Engineer: The target is arsenate reductase from Flammeovirga: MSLSITKRPVILYDSSCPKQSKFAKDVNLKIADLREIEVNACPISERLLVGILEKMRVKPSSVLINEKSPWYRCFSDDFNEMNDVVLVRTLVDFPSLLKTPIVILDEQVFVDPKEEYLPVEELAY

The starting nanobody, numbered sequentially, is: QVQLQESGGGLVQAGGSLRLSCAASGGTSSIEDMAWFRQAPGKAREFAAGILVSDSYTDYEDSVKGRFTISRDNAKNTMYLQMNSLKPEDTAVYYCAAATYVVIGPGWRADYMEYWGKGTQVTVSS

A model of the two together, with the target as the first chain:
């Protein structure tokens, strides 16, 4: 919902991971006007998370959840039963449960992509 | 580097069945998505079916739902496409594709896939 209204690209990333910090820098060089959101510095916007979930065609637990989070064991049996409201609150409360980096571009959500596949518009195939 | 090899294509009469295989080799532990795309002569490569490696979630293009079944054997790093009730309009080169990331949104697009097989011809005679 809010993602379709906003034309500004977004990256969600975890700066405690040097690989993600490098990735965020590399994407910023390729995409002008990129909004950078470091998930440990501020609470993740509930509105942003709702917008991501509204794009889903698959269960969030298969694509959005970081199974390497120290909190994963606390919720692993519950993810398939959570409604979106509970899931959003859980991700806000325990941001390491969200897979990062996430790039949002042109109403598409890229989970842990390589930067050479962003943006992909004019290549063969 | 990931390498994908399709097999199982061929000629079949309308109403028949074929099973395609896609064997993956190389750095396969990083693969998150696998899919079958198809390309009829003179047309763009189109999504047919996709599967997430980490679980059993699958997705299908509307025209193949109920007729095609995608599956994966993790031990063999092999994806399968069971094609039943084949129609002449299913005639195409079928490509196996894989990616190391997931895209959520307008569906499975060819330009998001990182690795491609060489393709296998499926011909359905009327």
């Amino acid at each position: 919902m809010s993602l379709s209204i906003t034309k500004r690209p977004v990256i969600l990333y975890d700066s405690s991971c040097p690989k993600q910090s490098k990735f965020a820098k590399d994407v910023n060089l390729k995409i002008a006007d990129l909004r950078e959101i470091e998930v440990n510095a501020c609470p993740i916007s509930e509105r942003l998370l709702v917008g991501i979930l509204e794009k889903m065609r698959v269960k969030p637990s298969s694509v959005l959840i970081n199974e390497k989070s120290p909190w994963y064991r606390c919720f692993s049996d519950d993810f398939n039963e959570m409604n979106d409201v509970v899931l959003v609150r859980t991700l806000v409360d325990f941001p390491s449960l969200l897979k990062t980096p996430i790039v949002i571009l042109d109403e598409q959500v890229f989970v842990d992509p390589k930067e050479e596949y962003l943006p992909v518009e004019e290549l063969a195939y | 580097q990931v390498q994908l090899q399709e097999s199982g294509g061929g000629l079949v009469q309308a109403g028949g069945s074929l099973r395609l295989s896609c064997a993956a080799s190389g750095g396969t532990s990083s693969i998150e998505d696998m899919a079958w795309f198809r390309q009829a002569p003179g047309k763009a490569r189109e999504f047919a079916a996709g599967i997430l490696v980490s679980d059993s979630y699958t997705d299908y293009e509307d025209s193949v739902k109920g007729r095609f079944t995608i599956s994966r054997d993790n031990a063999k790093n092999t994806m399968y496409l069971q094609m039943n009730s084949l129609k002449p309009e299913d005639t195409a080169v079928y490509y196996c594709a894989a990616a190391t990331y997931v895209v959520i949104g307008p569906g499975w697009r060819a330009d998001y896939m990182e690795y491609w097989g060489k393709g296998t011809q499926v011909t359905v005679s009327s």

Analyst: Every structure and binding effect here is computed, not measured.

Engineer: Is it correct to say that the Y101D variant, in CDR3, outperforms the starting design?

Analyst: No, it is predicted to underperform. It trades an aromatic ring for a small, negatively charged side chain, but neither design settles into a reliable pose, so contacts cannot explain the drop.

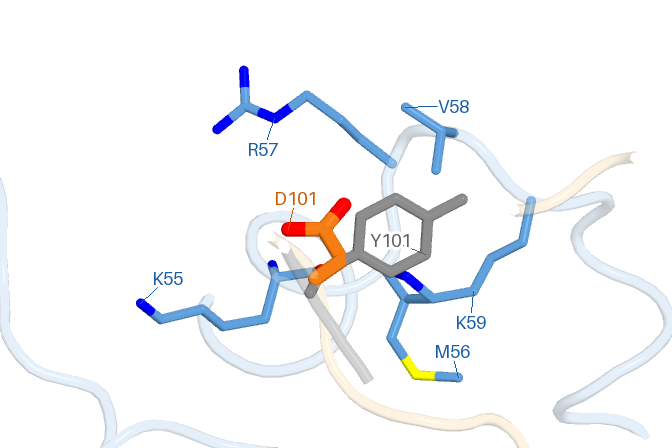
Y101D near target K55 to K59, with the old binder laid onto the new pose: old side chain gray, new orange, target residues blue. Each close-up shows one of several predicted models, with close polar atoms joined by dashes; the discussion ignores those that don't recur across predictions.

Engineer: Would A110Y, also in CDR3, make the binder better?

Analyst: Probably not; it looks unchanged. The added ring leaves the pose uncertain, and the starting design remains the parent.

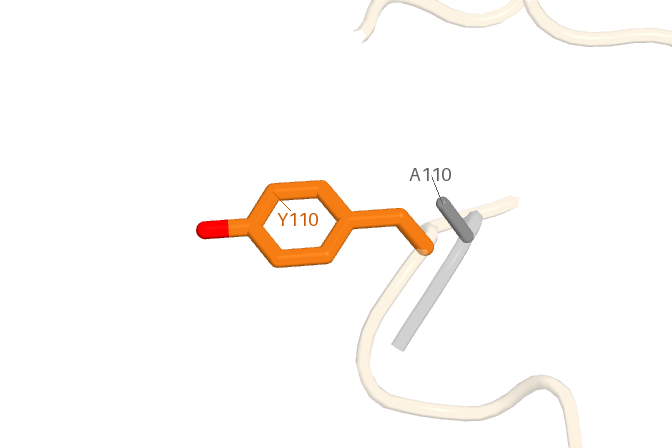
A110Y, with no target residue close enough to draw.

Engineer: Where does Y57R in CDR2, with I104V in CDR3, land relative to the parent?

Analyst: Below it, in the predictions. One edit adds positive charge and the other shortens a hydrophobic side chain. Without a trustworthy pose or separate variants, I cannot blame either.

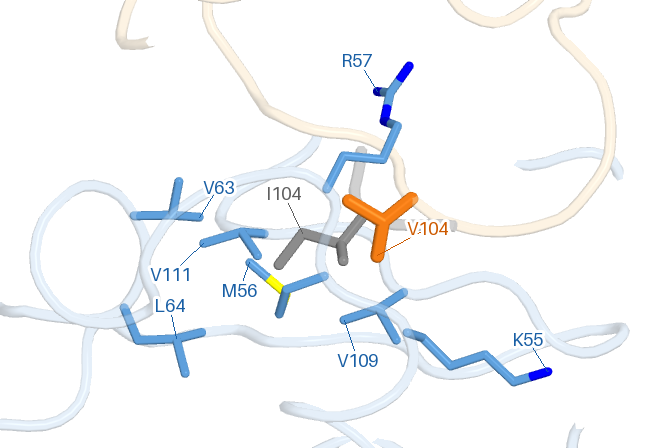
I104V with target K55, M56, V109 and V111.

Engineer: Does Y101S bring about stronger binding than the parent's?

Analyst: No, predicted binding weakens, and the pose stays unresolved. Both serine and aspartate do worse here, which suggests that losing the ring matters, beyond any effect of charge.

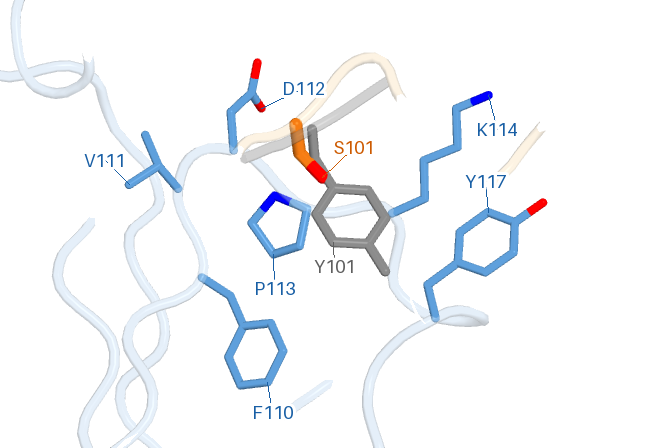
Y101S with target F110, P113 and Y117.

Engineer: Does R109S, in CDR3, outperform the parent?

Analyst: No, computed performance is on par. It removes a long, positive side chain, but with neither design reliably placed, that says little about the arginine's possible role.

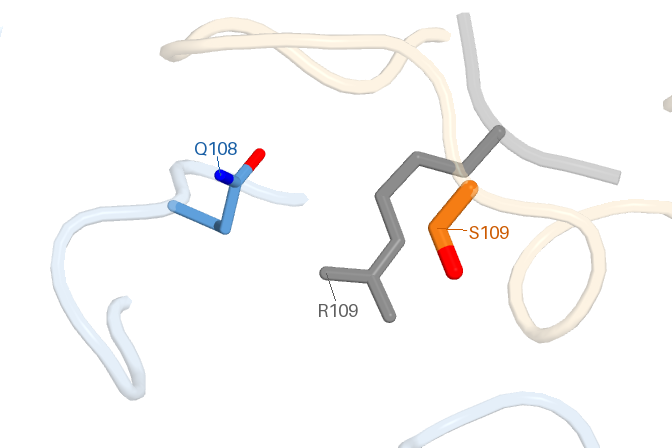
R109S with target Q108.

Engineer: Would E32F in CDR1, with V103I in CDR3, improve things?

Analyst: Probably not; the pair looks worse. Both add hydrophobic bulk, but there are still no dependable contacts to explain the result.

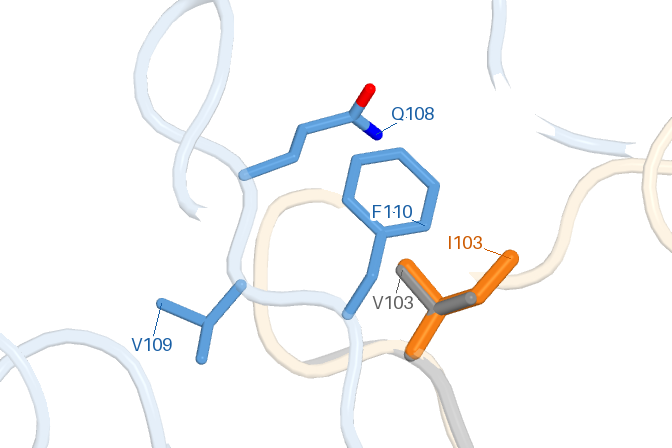
V103I with target Q108, V109 and F110.

Engineer: Where does P106S, in CDR3, land?

Analyst: Above the parent in the predictions, so it is carried forward. A credible pose now appears, with the serine resting against target Q108, a strand residue, and hydrogen bonding to it. Replacing proline frees the backbone and adds hydrogen-bonding groups, either of which may help the loop settle.

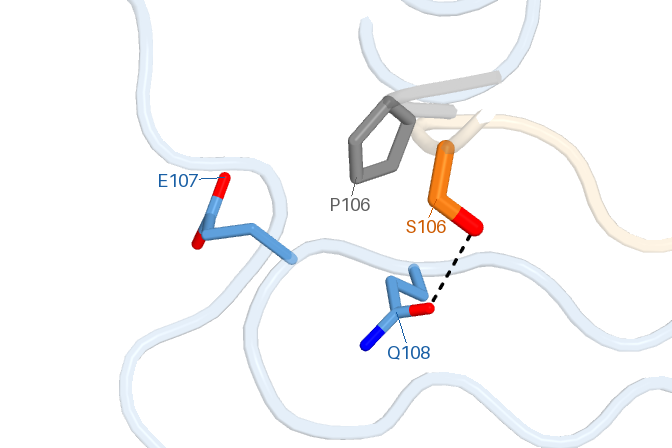
P106S with target E107 and Q108.

Engineer: Do A99R and M113F together, both in CDR3, strengthen binding?

Analyst: Yes, stronger binding is predicted, and both join the parent. Binder position 99 has no lasting target contact before or after, and F113 only grazes target Y117, as the methionine did. However, binder Y112 gains packing against target Q108 and P119. The benefit may come through loop shape, with neither edit credited alone.

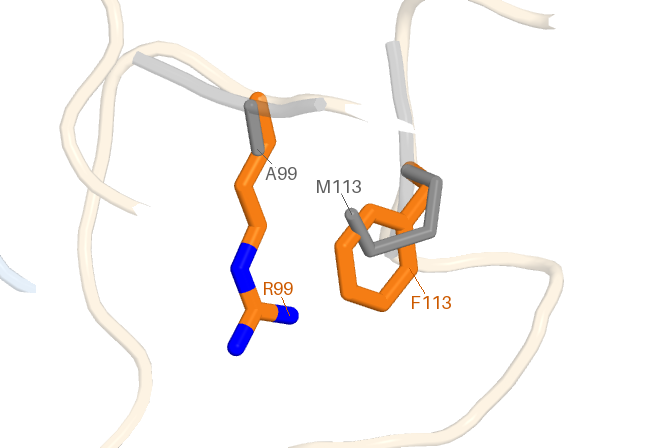
M113F and A99R, with no target residue close enough to draw.

Engineer: Does S54M in CDR2, with G105K in CDR3, outperform this parent?

Analyst: No, it is predicted to underperform badly, and the pose becomes unreliable. Binder S54 has no persistent contact in the parent, while G105 brushes target K55 and R57. A lysine there could crowd the loop or repel those positive residues, though the methionine may also contribute.

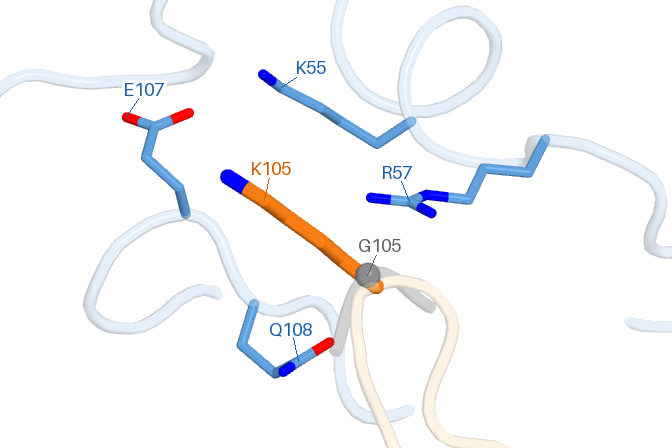
G105K with target K55, R57, E107 and Q108.

Engineer: Would I104T make the binder better?

Analyst: Probably not; it looks far worse, with no dependable pose. The parent's isoleucine nestles against target K55, M56 and V109, and its backbone hydrogen bonds to that of V109. Threonine is also branched, but smaller and polar, so this spot seems to need hydrophobic bulk.

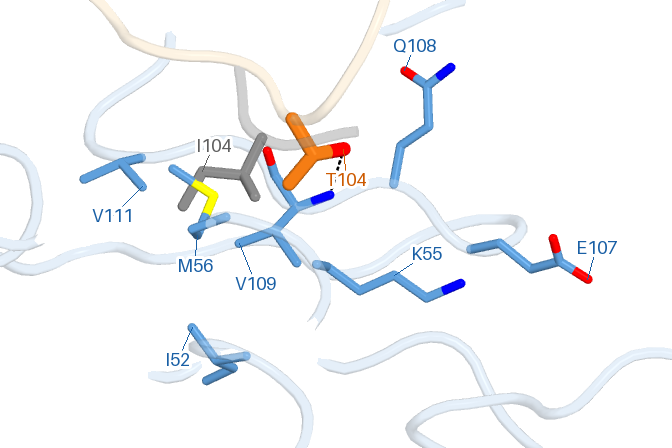
I104T with target K55, M56, V109 and V111.

Engineer: Where does E114D, in CDR3, land?

Analyst: Far below the parent, as modelled, and the pose is lost. The glutamate lies against target K114 and Y117, forming a salt bridge with the lysine. Aspartate keeps the charge but is a carbon shorter, so reach probably matters.

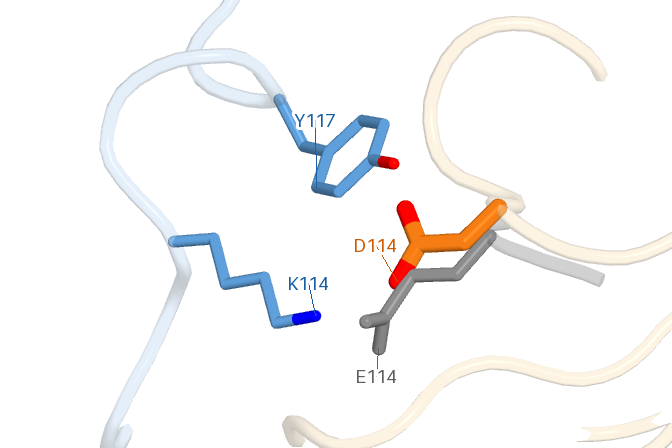
E114D with target K114 and Y117.

Engineer: Does Y101Q bring about stronger binding?

Analyst: No, predicted binding weakens sharply, leaving no clear pose. In this parent the tyrosine sits against target P113 and Y117, and proline and tyrosine both make good partners for an aromatic face. Glutamine, serine and aspartate all lack that face, which may explain why each does worse.

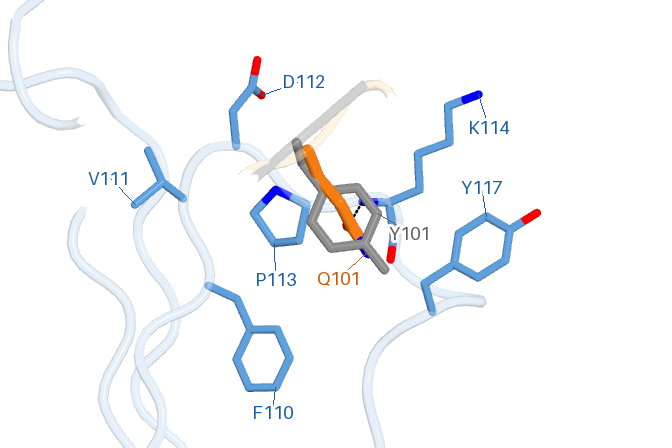
Y101Q with target P113 and Y117.

Engineer: Is it correct that Y112V, in CDR3, outperforms the parent?

Analyst: No, it is expected to underperform. The tyrosine hydrogen bonds to target Q108 and presses against Q108, F110 and P119, whereas valine keeps only F110. In this parent, nothing appears to make up for those losses.

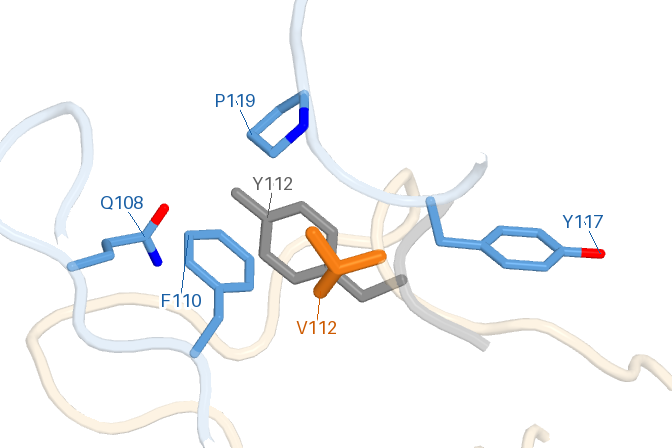
Y112V with target Q108, F110 and P119.

Engineer: Would G105I make it better?

Analyst: Probably not; it looks worse. Where glycine only skims target K55 and R57, isoleucine meets I5, K55 and Q108, with a backbone hydrogen bond to Q108. Binder I104 gains target V111 but loses K55, and binder Y112 loses its hydrogen bond to Q108. Bulk here may displace the loop at a cost the new contacts do not repay.

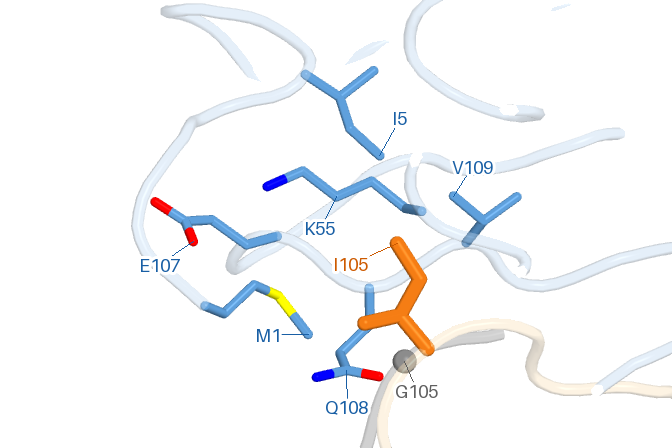
G105I with target I5, K55 and Q108.

Engineer: Where does D59N, in CDR2, land?

Analyst: On par in the predictions, so the parent stays. The aspartate's salt bridge with target R57 disappears, and asparagine makes no lasting contact. That bridge apparently contributes little, unlike the interactions of binder E114.

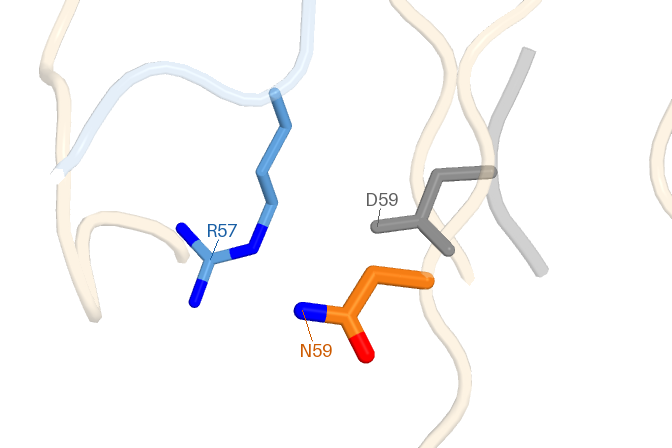
D59N with target R57.

Engineer: Does G107P, in CDR3, give stronger binding?

Analyst: Yes, stronger binding is computed, and this becomes the parent. Glycine has no regular contact, and proline only grazes target Q108. Meanwhile binder V102 gains packing with target V111 and binder S106 a backbone hydrogen bond to Q108, while binder Y112 lets go of Q108. Proline restricts the backbone, so it may hold the loop in a useful shape.

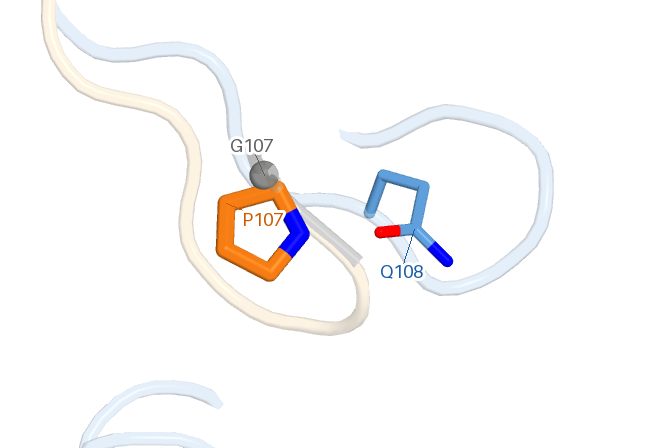
G107P with target Q108.

Engineer: Does D111K with Y112A, both in CDR3, outperform that parent?

Analyst: Yes, by a large predicted margin, and both are kept. The aspartate only brushes target Y117, whereas the lysine lies against P119. Alanine gives up the tyrosine's contacts with target F110 and P119, just grazing Y117.

The loop also rearranges. Binder V103 now meets target Q108, and binder G105 and P107 form backbone hydrogen bonds to it. Binder S106 loses its backbone bond there, and binder V102 its packing with target V111. Since Y112V hurt an earlier parent, shrinking position 112 may pay only in this setting, perhaps because lysine takes over at P119. Neither edit is isolated.

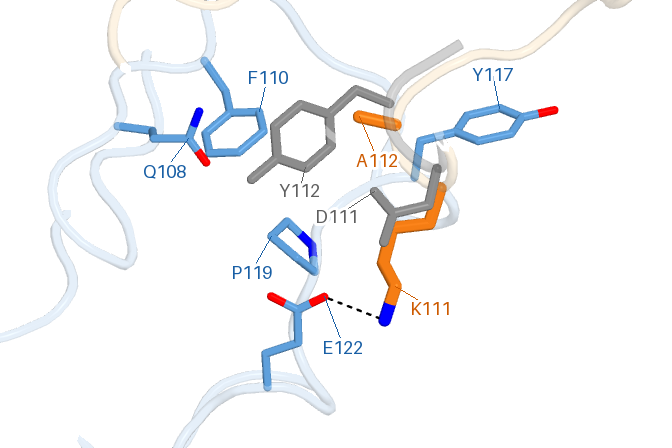
D111K and Y112A with target Q108, F110, Y117, P119 and E122.

Engineer: Would L52R, in CDR2, make the binder better?

Analyst: Probably not; it looks unchanged, and is not kept. Leucine just reaches target V63, and arginine makes only glancing contact with M56, P60 and V63. The extra length seems to find no firm partner.

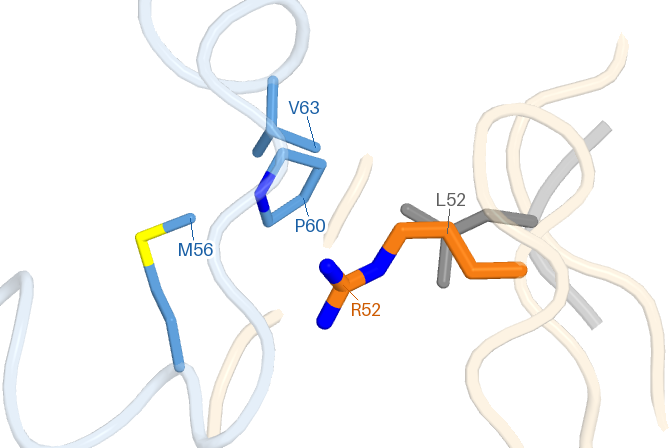
L52R with target M56, P60 and V63.

Engineer: Which design is best overall?

Analyst: The one carrying A99R, P106S, G107P, D111K, Y112A and M113F, all in CDR3. It is predicted to bind far better than the start, with a confidently modelled interface. Its sequence is: QVQLQESGGGLVQAGGSLRLSCAASGGTSSIEDMAWFRQAPGKAREFAAGILVSDSYTDYEDSVKGRFTISRDNAKNTMYLQMNSLKPEDTAVYYCAARTYVVIGSPWRAKAFEYWGKGTQVTVSS

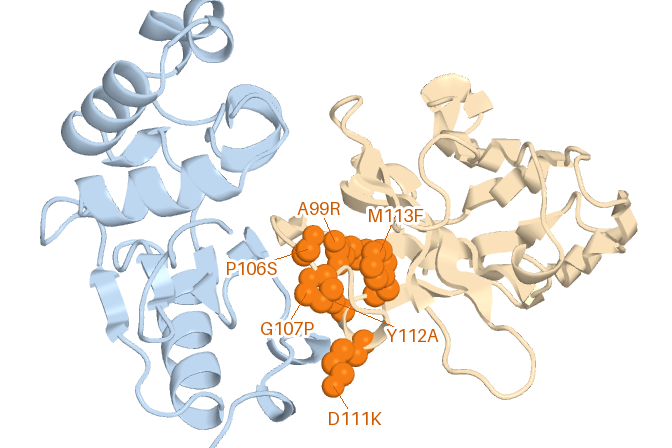
The final complex, with the target pale blue, the binder pale orange and side chains that differ from the start as orange spheres.

Engineer: So what does this target want from a binder?

Analyst: The predictions favor a CDR3 laid along the target strand from Q108 to V111. Binder V102 and I104 pair backbones with target V111 and V109, binder V103 covers target Q108 and F110, and the backbones of binder G105 and P107 hydrogen bond to Q108.

The clearest side-chain preferences are an aromatic at binder 101 against target P113 and Y117, a hydrophobic isoleucine at 104 against target K55, M56 and V109, and a full-length glutamate at 114 to reach target K114. Glycine, serine and proline at binder 105 to 107 are favored, probably for loop shape, as is lysine at 111 together with alanine at 112.

In the final model, binder R109 also forms salt bridges with target D106 and E122. In CDR2, D55 hydrogen bonds to target S62 and Y57 rests against target R57 and V58. None of these is tested in a well-placed parent.

The predictions argue against losing the ring at binder 101, polarity at 104, bulk at 105 and shortening 114. They also caution against judging an edit by its own contacts alone, since new packing can accompany a worse design and a lost salt bridge can cost almost nothing.